Nanobody mutations against an SH3b domain-containing protein

The target was an SH3b domain-containing protein from Pseudomonadota.

Target sequence: MKHGFLRLILACSAASASFAAPALEYKSLADNAILYDAGSTKAQPQFILLKGTPVEVIVTVDKWLKVREQGGGMGWVERGSISDSQQVIVSAATADVRQRAEESAPLVFQGSKGLLLEVLEKPVGAWLKVRHRDGQSGYVSLKSVWGI

Starting nanobody, numbered sequentially along the chain: EVQLVESGGGLVQPGGSLRLSCAASGFTFSSSWMSWVRQAPGKGLEWIGRIKPGGSTNYNPSLKSLVTISRDNSKNTLYLQMNSLRAEDTATYYCARILDPDDDSENPYRYNLDYWGQGTTVTVSS

Structure prediction before any mutation:
């Protein structure tokens, strides 16, 4: 019996690759950027992300990056929109930036949601060393920021 | 039907001033956040700034000294005042409506743009 039999066999083709997902790659914008709905200057502009906004890189195709912002919005930017410096964005209602990497340390300042902070060092435990654009620096809890 | 129509573009000498208008219809302009965006020849789009219903503004830092955004809610009109114009300010200027702005954030980082005008062209040349 050979009619349509192979319809298939779909179940047999499950031998496929399981790729380990790559680690998340976060970048920050070098300037204010317009995000497009496709990787082309002829595509429709969708939204604007302000300078320094951290984004998660999902796909890279030639000079275009598909990125996701902290609210889940996706769009395409040109590779030239990516900064060499890394920033995080305050995602909590408020973020305490402290003199040392501990909850009991004195506050240096408090940031409200949406504030951008330059990353100075890789995270250590639950803490990130950051700098405000006015020059103040300190340690913020990783729970209070997005982009690293 | 949402419509945004820019006007007031033209030829201006370096150092000159120009005021652009954007006539809005088909939505409640007085409660909408609005933005200006420009595109220089051969370049990508560049965000200029935005204005809230109550008149509070935020500008692209590189353009802040050049531009002033204002609105007249009784005329459903958005304005862009430009001063001390330079050759690099030659561009097509678009107004756009912002959809669902984050009113709760003190530091909004994103503006969704859902309607655009057709643009008005400004040429800065001696």
């Amino acid at each position: 019996m050979k009619h349509g039999f192979l319809r298939l066999i779909l179940a047999c083709s499950a031998a496929s690759a399981s790729f380990a997902a790559p680690a998340l790659e976060y970048k920050s914008l070098a300037d204010n950027a317009i995000l497009y709905d496709a990787g082309s200057t002829k595509a429709q502009p969708q939204f604007i992300l302000l300078k320094g906004t951290p984004v998660e890189v999902i796909v890279t195709v030639d000079k275009w990056l598909k990125v996701r912002e902290q609210g889940g919005g996706m769009g395409w930017v040109e590779r030239g929109s990516i900064s060499d410096s890394q920033q995080v964005i305050v995602s909590a209602a408020t973020a305490d930036v402290r003199q040392r990497a501990e909850e009991s340390a004195p506050l240096v300042f408090q940031g409200s949601k949406g504030l951008l902070l330059e990353v100075l060092e890789k995270p250590v435990g639950a803490w990130l060393k950051v700098r405000h654009r006015d020059g103040q620096s300190g340690y913020v809890s990783l729970k209070s920021v997005w982009g690293i | 039907e949402v419509q945004l129509v820019e006007s007031g573009g033209g030829l201006v000498q370096p150092g000159g001033s120009l005021r652009l208008s954007c006539a809005a219809s088909g939505f409640t302009f007085s409660s909408s956040w609005m933005s200006w965006v420009r595109q220089a020849p051969g370049k990508g789009l560049e965000w200029i700034g935005r204005i809230k219903p109550g008149g509070s503004t935020n500008y692209n830092p590189s353009l802040k000294s050049l531009v002033t955004i204002s609105r007249d809610n009784s005329k459903n009109t958005l304005y862009l005042q430009m001063n001390s114009l330079r050759a690099e300010d030659t561009a097509t200027y678009y107004c756009a409506r912002i959809l669902d702005p984050d009113d709760d954030s003190e530091n909004p980082y994103r503006y969704n743009l859902d309607y655009w005008g057709q643009g008005t062209t400004v040429t800065v040349s001696s």

Nothing was measured in the lab: every structure and every effect on binding was a computed prediction.

Ser31Asp with Leu113Gly was predicted to impair binding severely. Binder Ser31 had no lasting contact, but Leu113 in CDR3 lay against target Ile48 and shared a backbone hydrogen bond with target Gln46. The mutant could not be placed reliably. Glycine removed the hydrophobic side chain and probably loosened that backbone, making it the likelier cause.

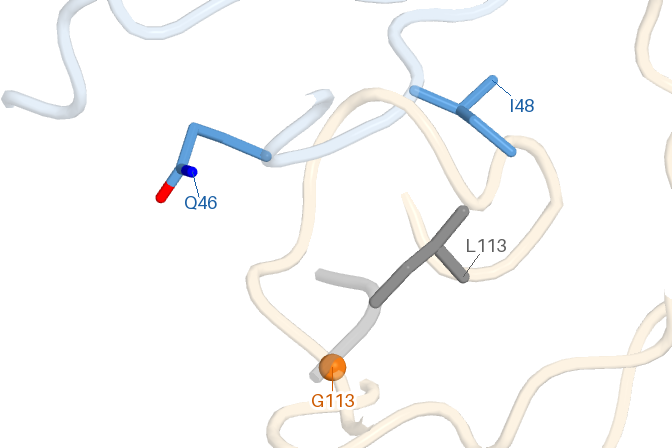
Leu113Gly overlaid on the earlier pose near target Gln46 and Ile48, with old side chains gray, new ones orange and target residues blue. Each close-up shows one of several predicted models, with close polar atoms joined by dashes; a bond that most other predictions lack is treated as absent in the text.

When introduced into the starting binder, Ser35Ala, Asp102Lys and Leu113Gln greatly weakened predicted binding and left no trustworthy pose. Only Leu113 had made steady contact, so a polar amide beside target Ile48 was a plausible problem.

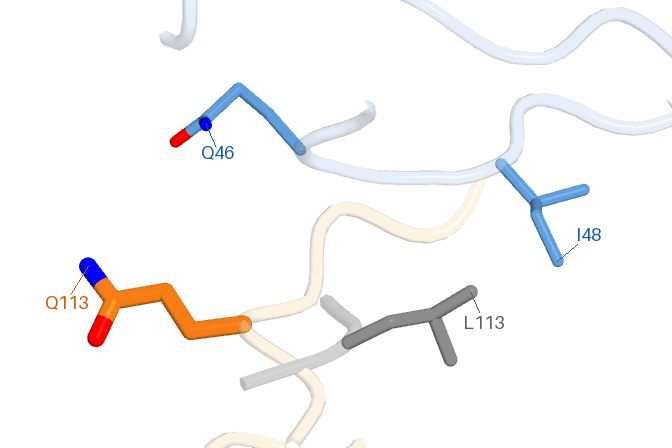
Leu113Gln overlaid on the earlier pose near target Gln46 and Ile48.

The Ser105Ile, Tyr109Phe and Arg110Tyr mutant was expected to bind less tightly than the incumbent, still the starting design. Without the hydroxyl, binder residue 109 lost hydrogen bonds to target Glu69 and the Gly71 backbone. Tyr110 kept arginine's packing but could not form its salt bridge to target Glu69. Ile105 gained contact with target Lys113 and Gly114, while binder Glu106 and Asn107 lost their hydrogen bonds to target Ser112.

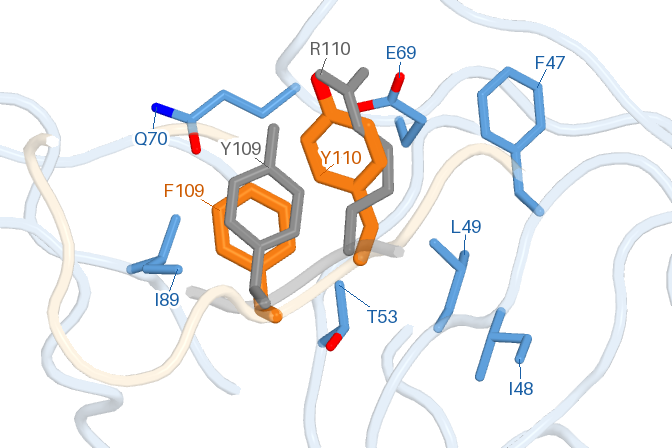
Tyr109Phe and Arg110Tyr among target Phe47, Leu49, Thr53 and Glu69.

Under Ser105Ala, Arg110Phe and Tyr111Arg, predicted affinity fell sharply, and the pose became uncertain. Binder Ser105 had only grazed the target. More likely liabilities were removing the charge that paired with target Glu69 and adding one where Tyr111 had covered hydrophobic target Leu50.

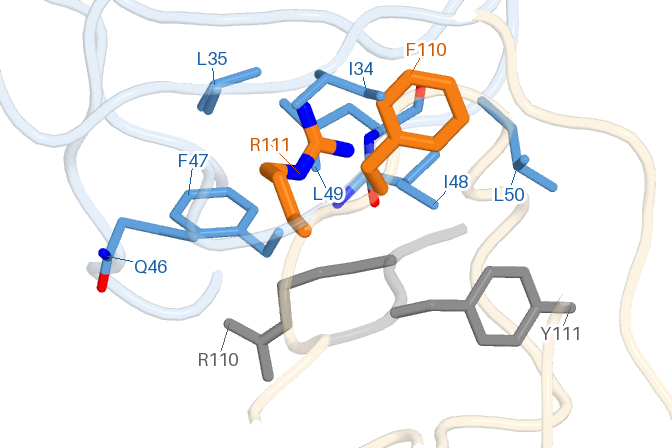
Tyr111Arg and Arg110Phe overlaid on the earlier pose near target Phe47, Ile48, Leu49 and Leu50.

Asp102Ile, Glu106Asp and Asn112Pro together badly impaired modelled binding. Binder position 102 still made no stable contact, and Pro112 stayed against target Phe47. The shorter Asp106 lost the hydrogen bond to target Ser112, as did binder Asn107. Reduced reach or a backbone constrained by proline could have been responsible.

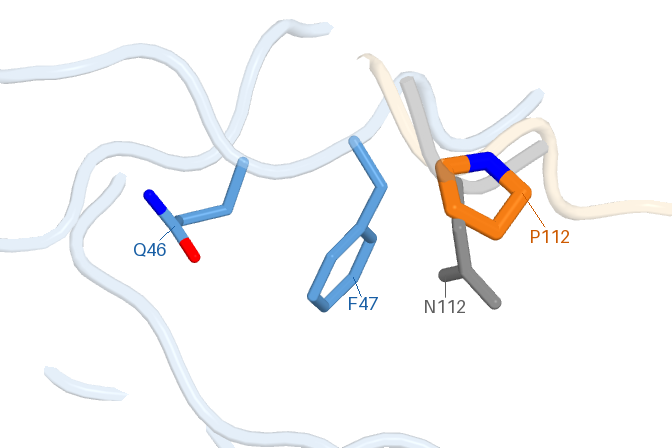
Asn112Pro beside target Gln46 and Phe47.

When introduced together, Pro101Leu, Asn107Tyr and Leu113Ile improved predicted binding, and this mutant became the incumbent. Binder Leu101 reached target Phe47, which proline had not. Tyr107 gave up asparagine's hydrogen bonds and rested on target Ser112, Gly114 and Leu115. Ile113 kept its backbone bond and packed against target Gln46 as well as Ile48. The added nonpolar contact may have outweighed some packing lost by binder Tyr109 and Arg110, though no single mutation could be credited.

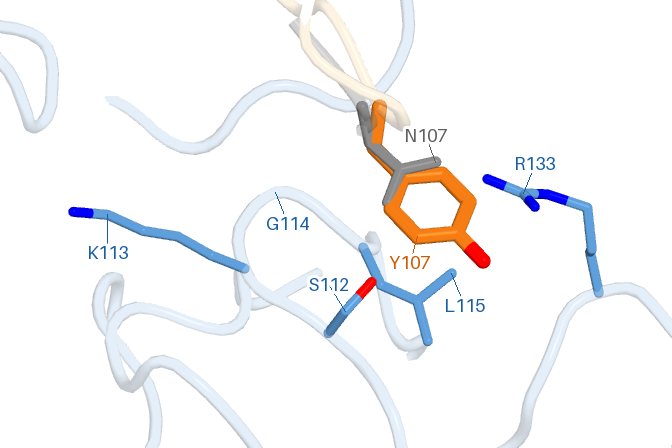
Asn107Tyr beside target Ser112, Lys113, Gly114 and Leu115.

The Tyr109Ile and Asn112Lys mutant was expected to bind more tightly than the incumbent, and both mutations were carried forward. Ile109 kept the backbone bond to target Leu50 and lost tyrosine's hydrogen bond to Glu69, settling against the hydrophobic target residues Leu50, Ile89 and Leu116. Lys112, much like asparagine, bonded to target Gln46 and lay on Phe47. Binder Arg110 gained packing against target Leu49, Thr53 and Gln70, perhaps because its smaller neighbor left room.

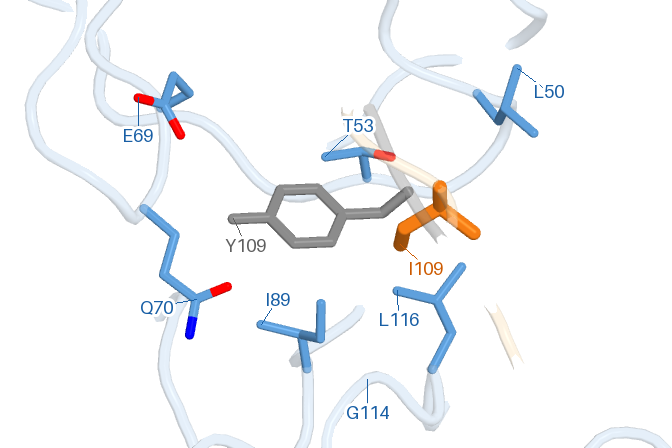
Tyr109Ile among target Leu50, Glu69, Ile89 and Leu116.

Under Ser105His, Lys112Thr and Ile113Met, computed affinity dropped steeply, with no dependable pose. Binder Ser105 had been peripheral, whereas Lys112 and Ile113 had held the target from Pro45 to Ile48. Threonine may have been a poor replacement beside target Gln46 and Phe47, but the three effects were not separated.

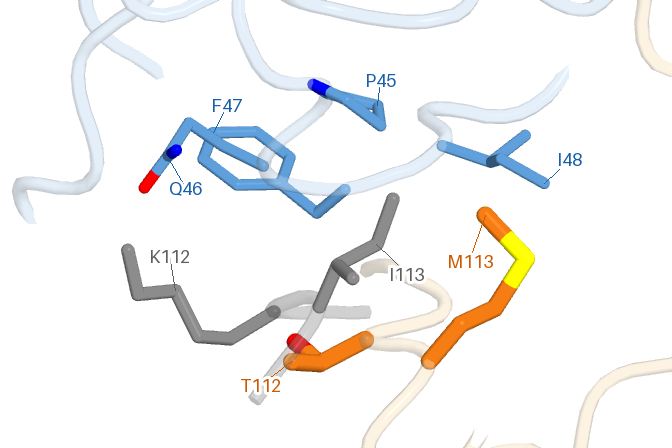
Ile113Met and Lys112Thr beside target Pro45, Gln46, Phe47 and Ile48.

Tyr107Leu, Arg110Lys and Tyr111Phe were predicted to weaken binding greatly. Leu107 only brushed target Gly114, where tyrosine had covered Gly114 and Leu115. Lys110 kept the salt bridge to target Glu69 but lost arginine's contacts with Thr53 and Gln70. Phe111 held target Ile48 but no longer Leu50, and binder Ile109 also lost packing. Preserving charge and general side-chain character was apparently insufficient.

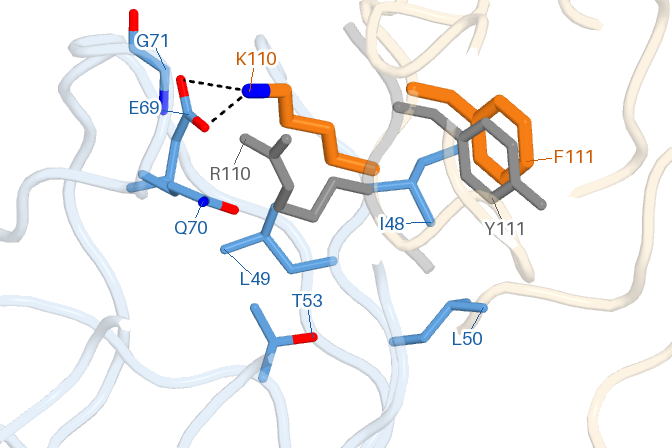
Arg110Lys and Tyr111Phe among target Ile48, Leu50, Glu69 and Gln70.

When placed in the incumbent, Ile98His, Asp103Leu and Ile113Leu strongly impaired modelled binding. Binder positions 98 and 103 lost only marginal contacts. Residue 113 moved its backbone bond from target Gln46 to Ile48, and binder framework Leu45 lost its hold on target Tyr36 and Pro45. This suggested slippage along the target strand, which leucine alone did not explain, since it had bonded to Gln46 in the starting design.

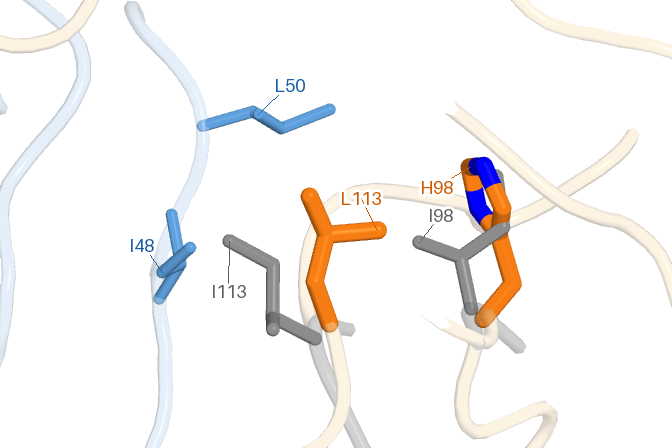
Ile113Leu and Ile98His with target Ile48 and Leu50, the old binder overlaid on the new pose.

The Ile98Ser, Asp102Glu and Tyr111Arg mutant was expected to bind far less tightly than the incumbent. Binder positions 98 and 102 made faint contacts at most. Tyr111 had covered target Ile48 and Leu50, but Arg111 lay against target Leu116, its backbone bond moving from Ile48 to Leu50. The pose shifted, taking binder Leu45 off target Tyr36 and Pro45. A charged side chain probably suited the original hydrophobic site poorly.

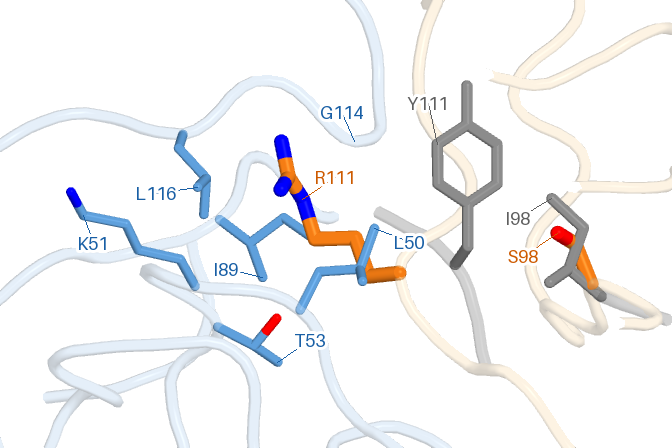
Tyr111Arg and Ile98Ser with target Leu50, Ile89 and Leu116, the old binder overlaid on the new pose.

Under Ile109Tyr and Ile113Leu, both reversions, predicted affinity went down. Leu113 kept isoleucine's contacts and added target Ile34. Tyr109 recovered hydrogen bonds to target Glu69 and Gly71 but gave up packing against Leu50 and Leu116, while binder Arg110 lost packing against target Leu49, Thr53 and Gln70. Extra hydrogen bonds seemed to be worth less here than the fit of these two neighbors.

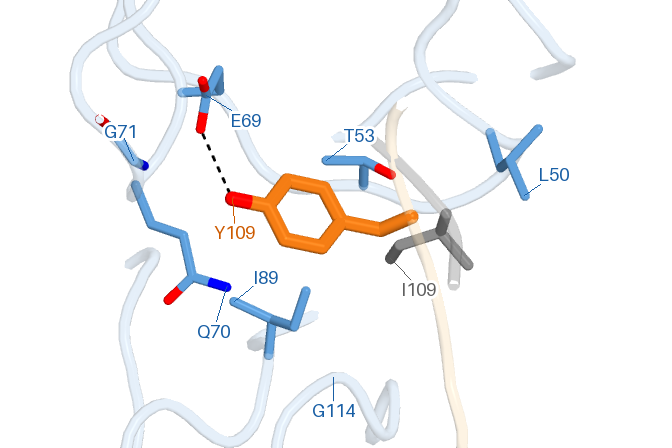
Ile109Tyr among target Leu50, Glu69, Gln70 and Gly71.

Leu101Asn, Ile109Trp and Arg110Gln severely reduced predicted binding, and no reliable complex emerged. Each had a possible cost: a polar group against target Phe47, a bulky ring between target Leu50 and Ile89, and no positive charge for target Glu69.

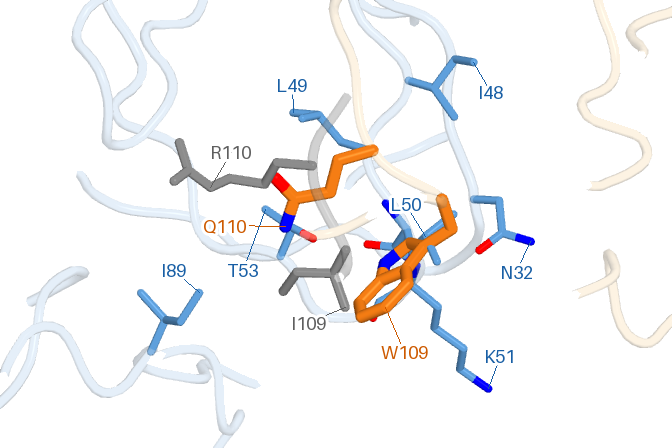
Ile109Trp and Arg110Gln overlaid on the earlier pose near target Leu49, Leu50, Thr53 and Ile89.

When introduced into the incumbent, Ile98Glu, Arg110Trp and Tyr111Val greatly impaired computed binding and left the pose in doubt. Binder Ile98 had only skimmed target Ile48. Tryptophan could not replace the salt bridge to target Glu69, and valine was probably too small to span target Ile48 and Leu50.

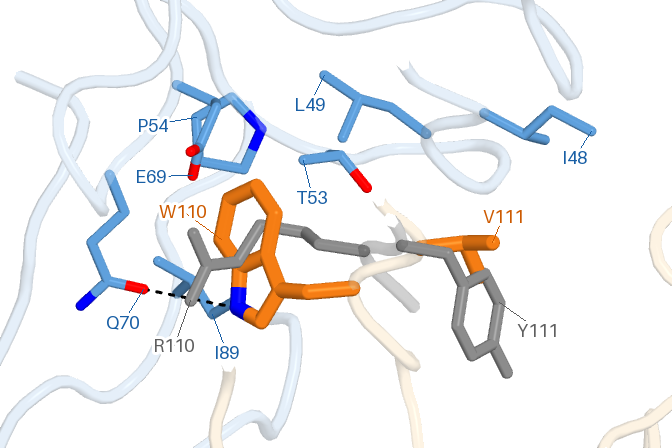
Arg110Trp and Tyr111Val among target Ile48, Leu49, Glu69 and Gln70.

The Tyr107Asn and Ile113Tyr mutant was expected to bind much more weakly than the incumbent and had no convincing placement. It removed the ring lying on target Gly114 and Leu115. Because the starting binder had accommodated Asn107, crowding by Tyr113 near target Pro45 and Ile48 was the stronger suspect.

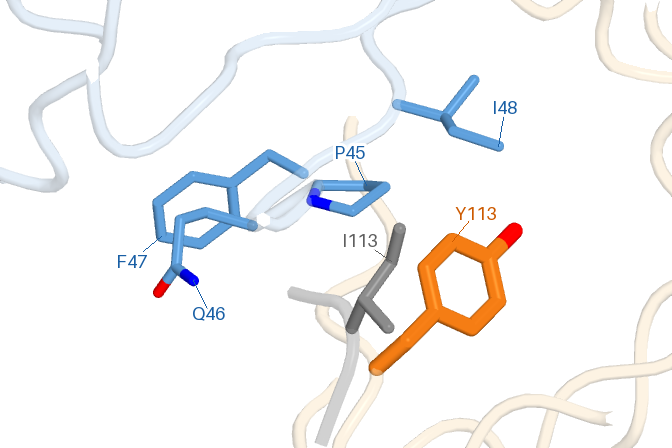
Ile113Tyr beside target Pro45, Gln46, Phe47 and Ile48.

Under Tyr107Gly, Ile109Phe and Ile113Gly, modelled affinity fell heavily, and the binding mode was unresolved. The glycines removed side chains that had rested on target Leu115 and Ile48, and probably made CDR3 more flexible. Phenylalanine may also have been too bulky for the site by target Ile89.

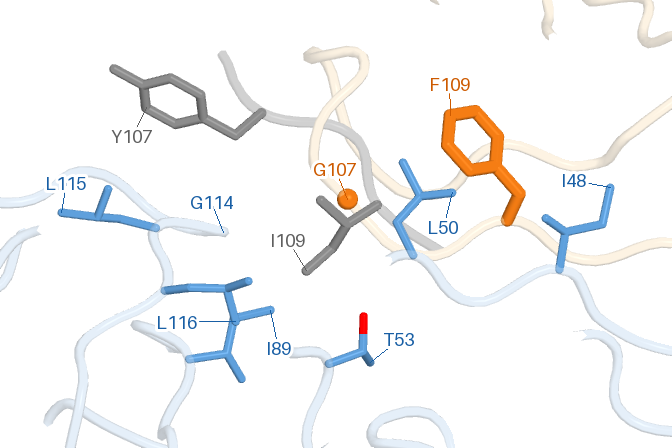
Ile109Phe and Tyr107Gly overlaid on the earlier pose near target Leu50, Ile89, Gly114 and Leu115.

Asn58Glu, Ile109Thr and Ile113Met left predicted binding about unchanged, so the incumbent stayed. Binder residue 58 remained in glancing contact with target Leu50. Thr109, branched like isoleucine, kept the backbone bond and the packing against target Ile89 and Leu116, suggesting that compact shape mattered. Met113 retained its backbone bond and its contacts with target Pro45 and Ile48. That tolerance pointed to Ser105His or Lys112Thr in the earlier methionine mutant.

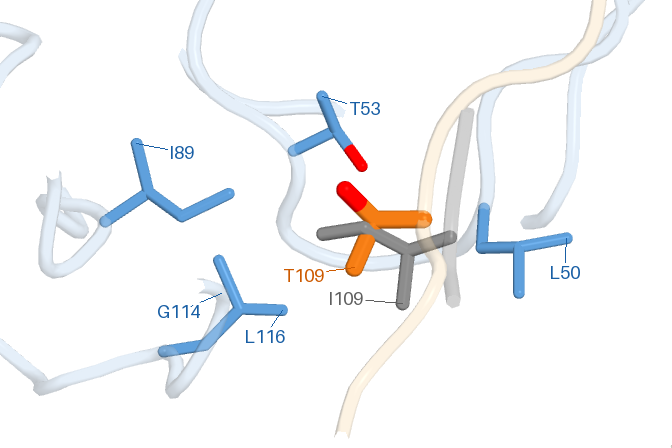
Ile109Thr among target Leu50, Ile89 and Leu116.

When combined in the incumbent, Ser105Asp, Ile109Gln and Ile113Arg sharply weakened predicted binding and gave no credible pose. Binder Ser105 had contributed little contact, but both isoleucines had faced hydrophobic target residues, including Ile89 and Ile48. Longer polar or charged side chains were probably costly to bury there.

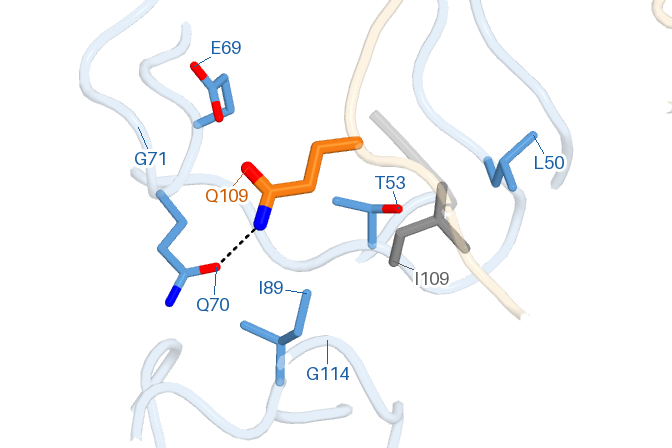
Ile109Gln among target Leu50, Thr53, Glu69 and Ile89.

The best design overall carried Pro101Leu, Asn107Tyr, Tyr109Ile, Asn112Lys and Leu113Ile. It was predicted to bind far better than the start, with a confidently modelled interface.

Final sequence: EVQLVESGGGLVQPGGSLRLSCAASGFTFSSSWMSWVRQAPGKGLEWIGRIKPGGSTNYNPSLKSLVTISRDNSKNTLYLQMNSLRAEDTATYYCARILDLDDDSEYPIRYKIDYWGQGTTVTVSS

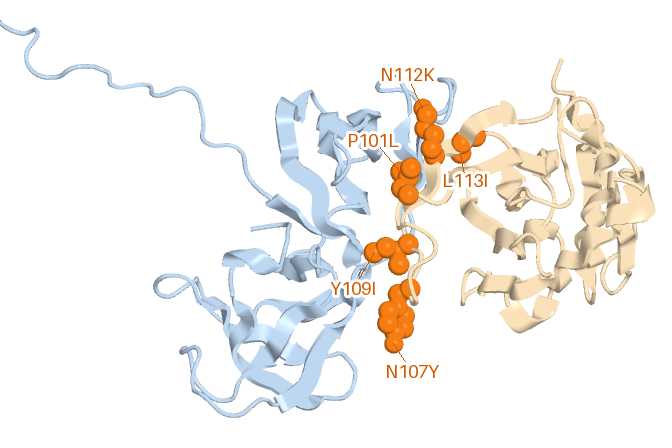
The final complex, with the target pale blue, the binder pale orange and side chains that differ from the start as orange spheres.

The predictions favored a CDR3 running along the target strand, with binder residues 109, 111 and 113 making backbone hydrogen bonds to target Leu50, Ile48 and Gln46. The preferred binder side chains were a compact branched one at 109, arginine at 110 for target Glu69 and Gln70, tyrosine at 111 over target Ile48 and Leu50, and a nonaromatic hydrophobic one such as isoleucine or methionine at 113. Around these, the best model placed binder Leu101 and Lys112 on target Phe47, and binder Glu106 and Tyr107 along target Ser112 to Leu115. Framework Leu45, Trp47 and Trp116 added packing but were never varied.

The predictions disfavored mutants with glycine, polar, charged or aromatic residues at binder position 113, rings or glutamine at 109, a shorter side chain at 106, or any tested replacement of Arg110, Tyr111 or Tyr107. Because every mutant combined mutations, these single-position preferences remained inferences.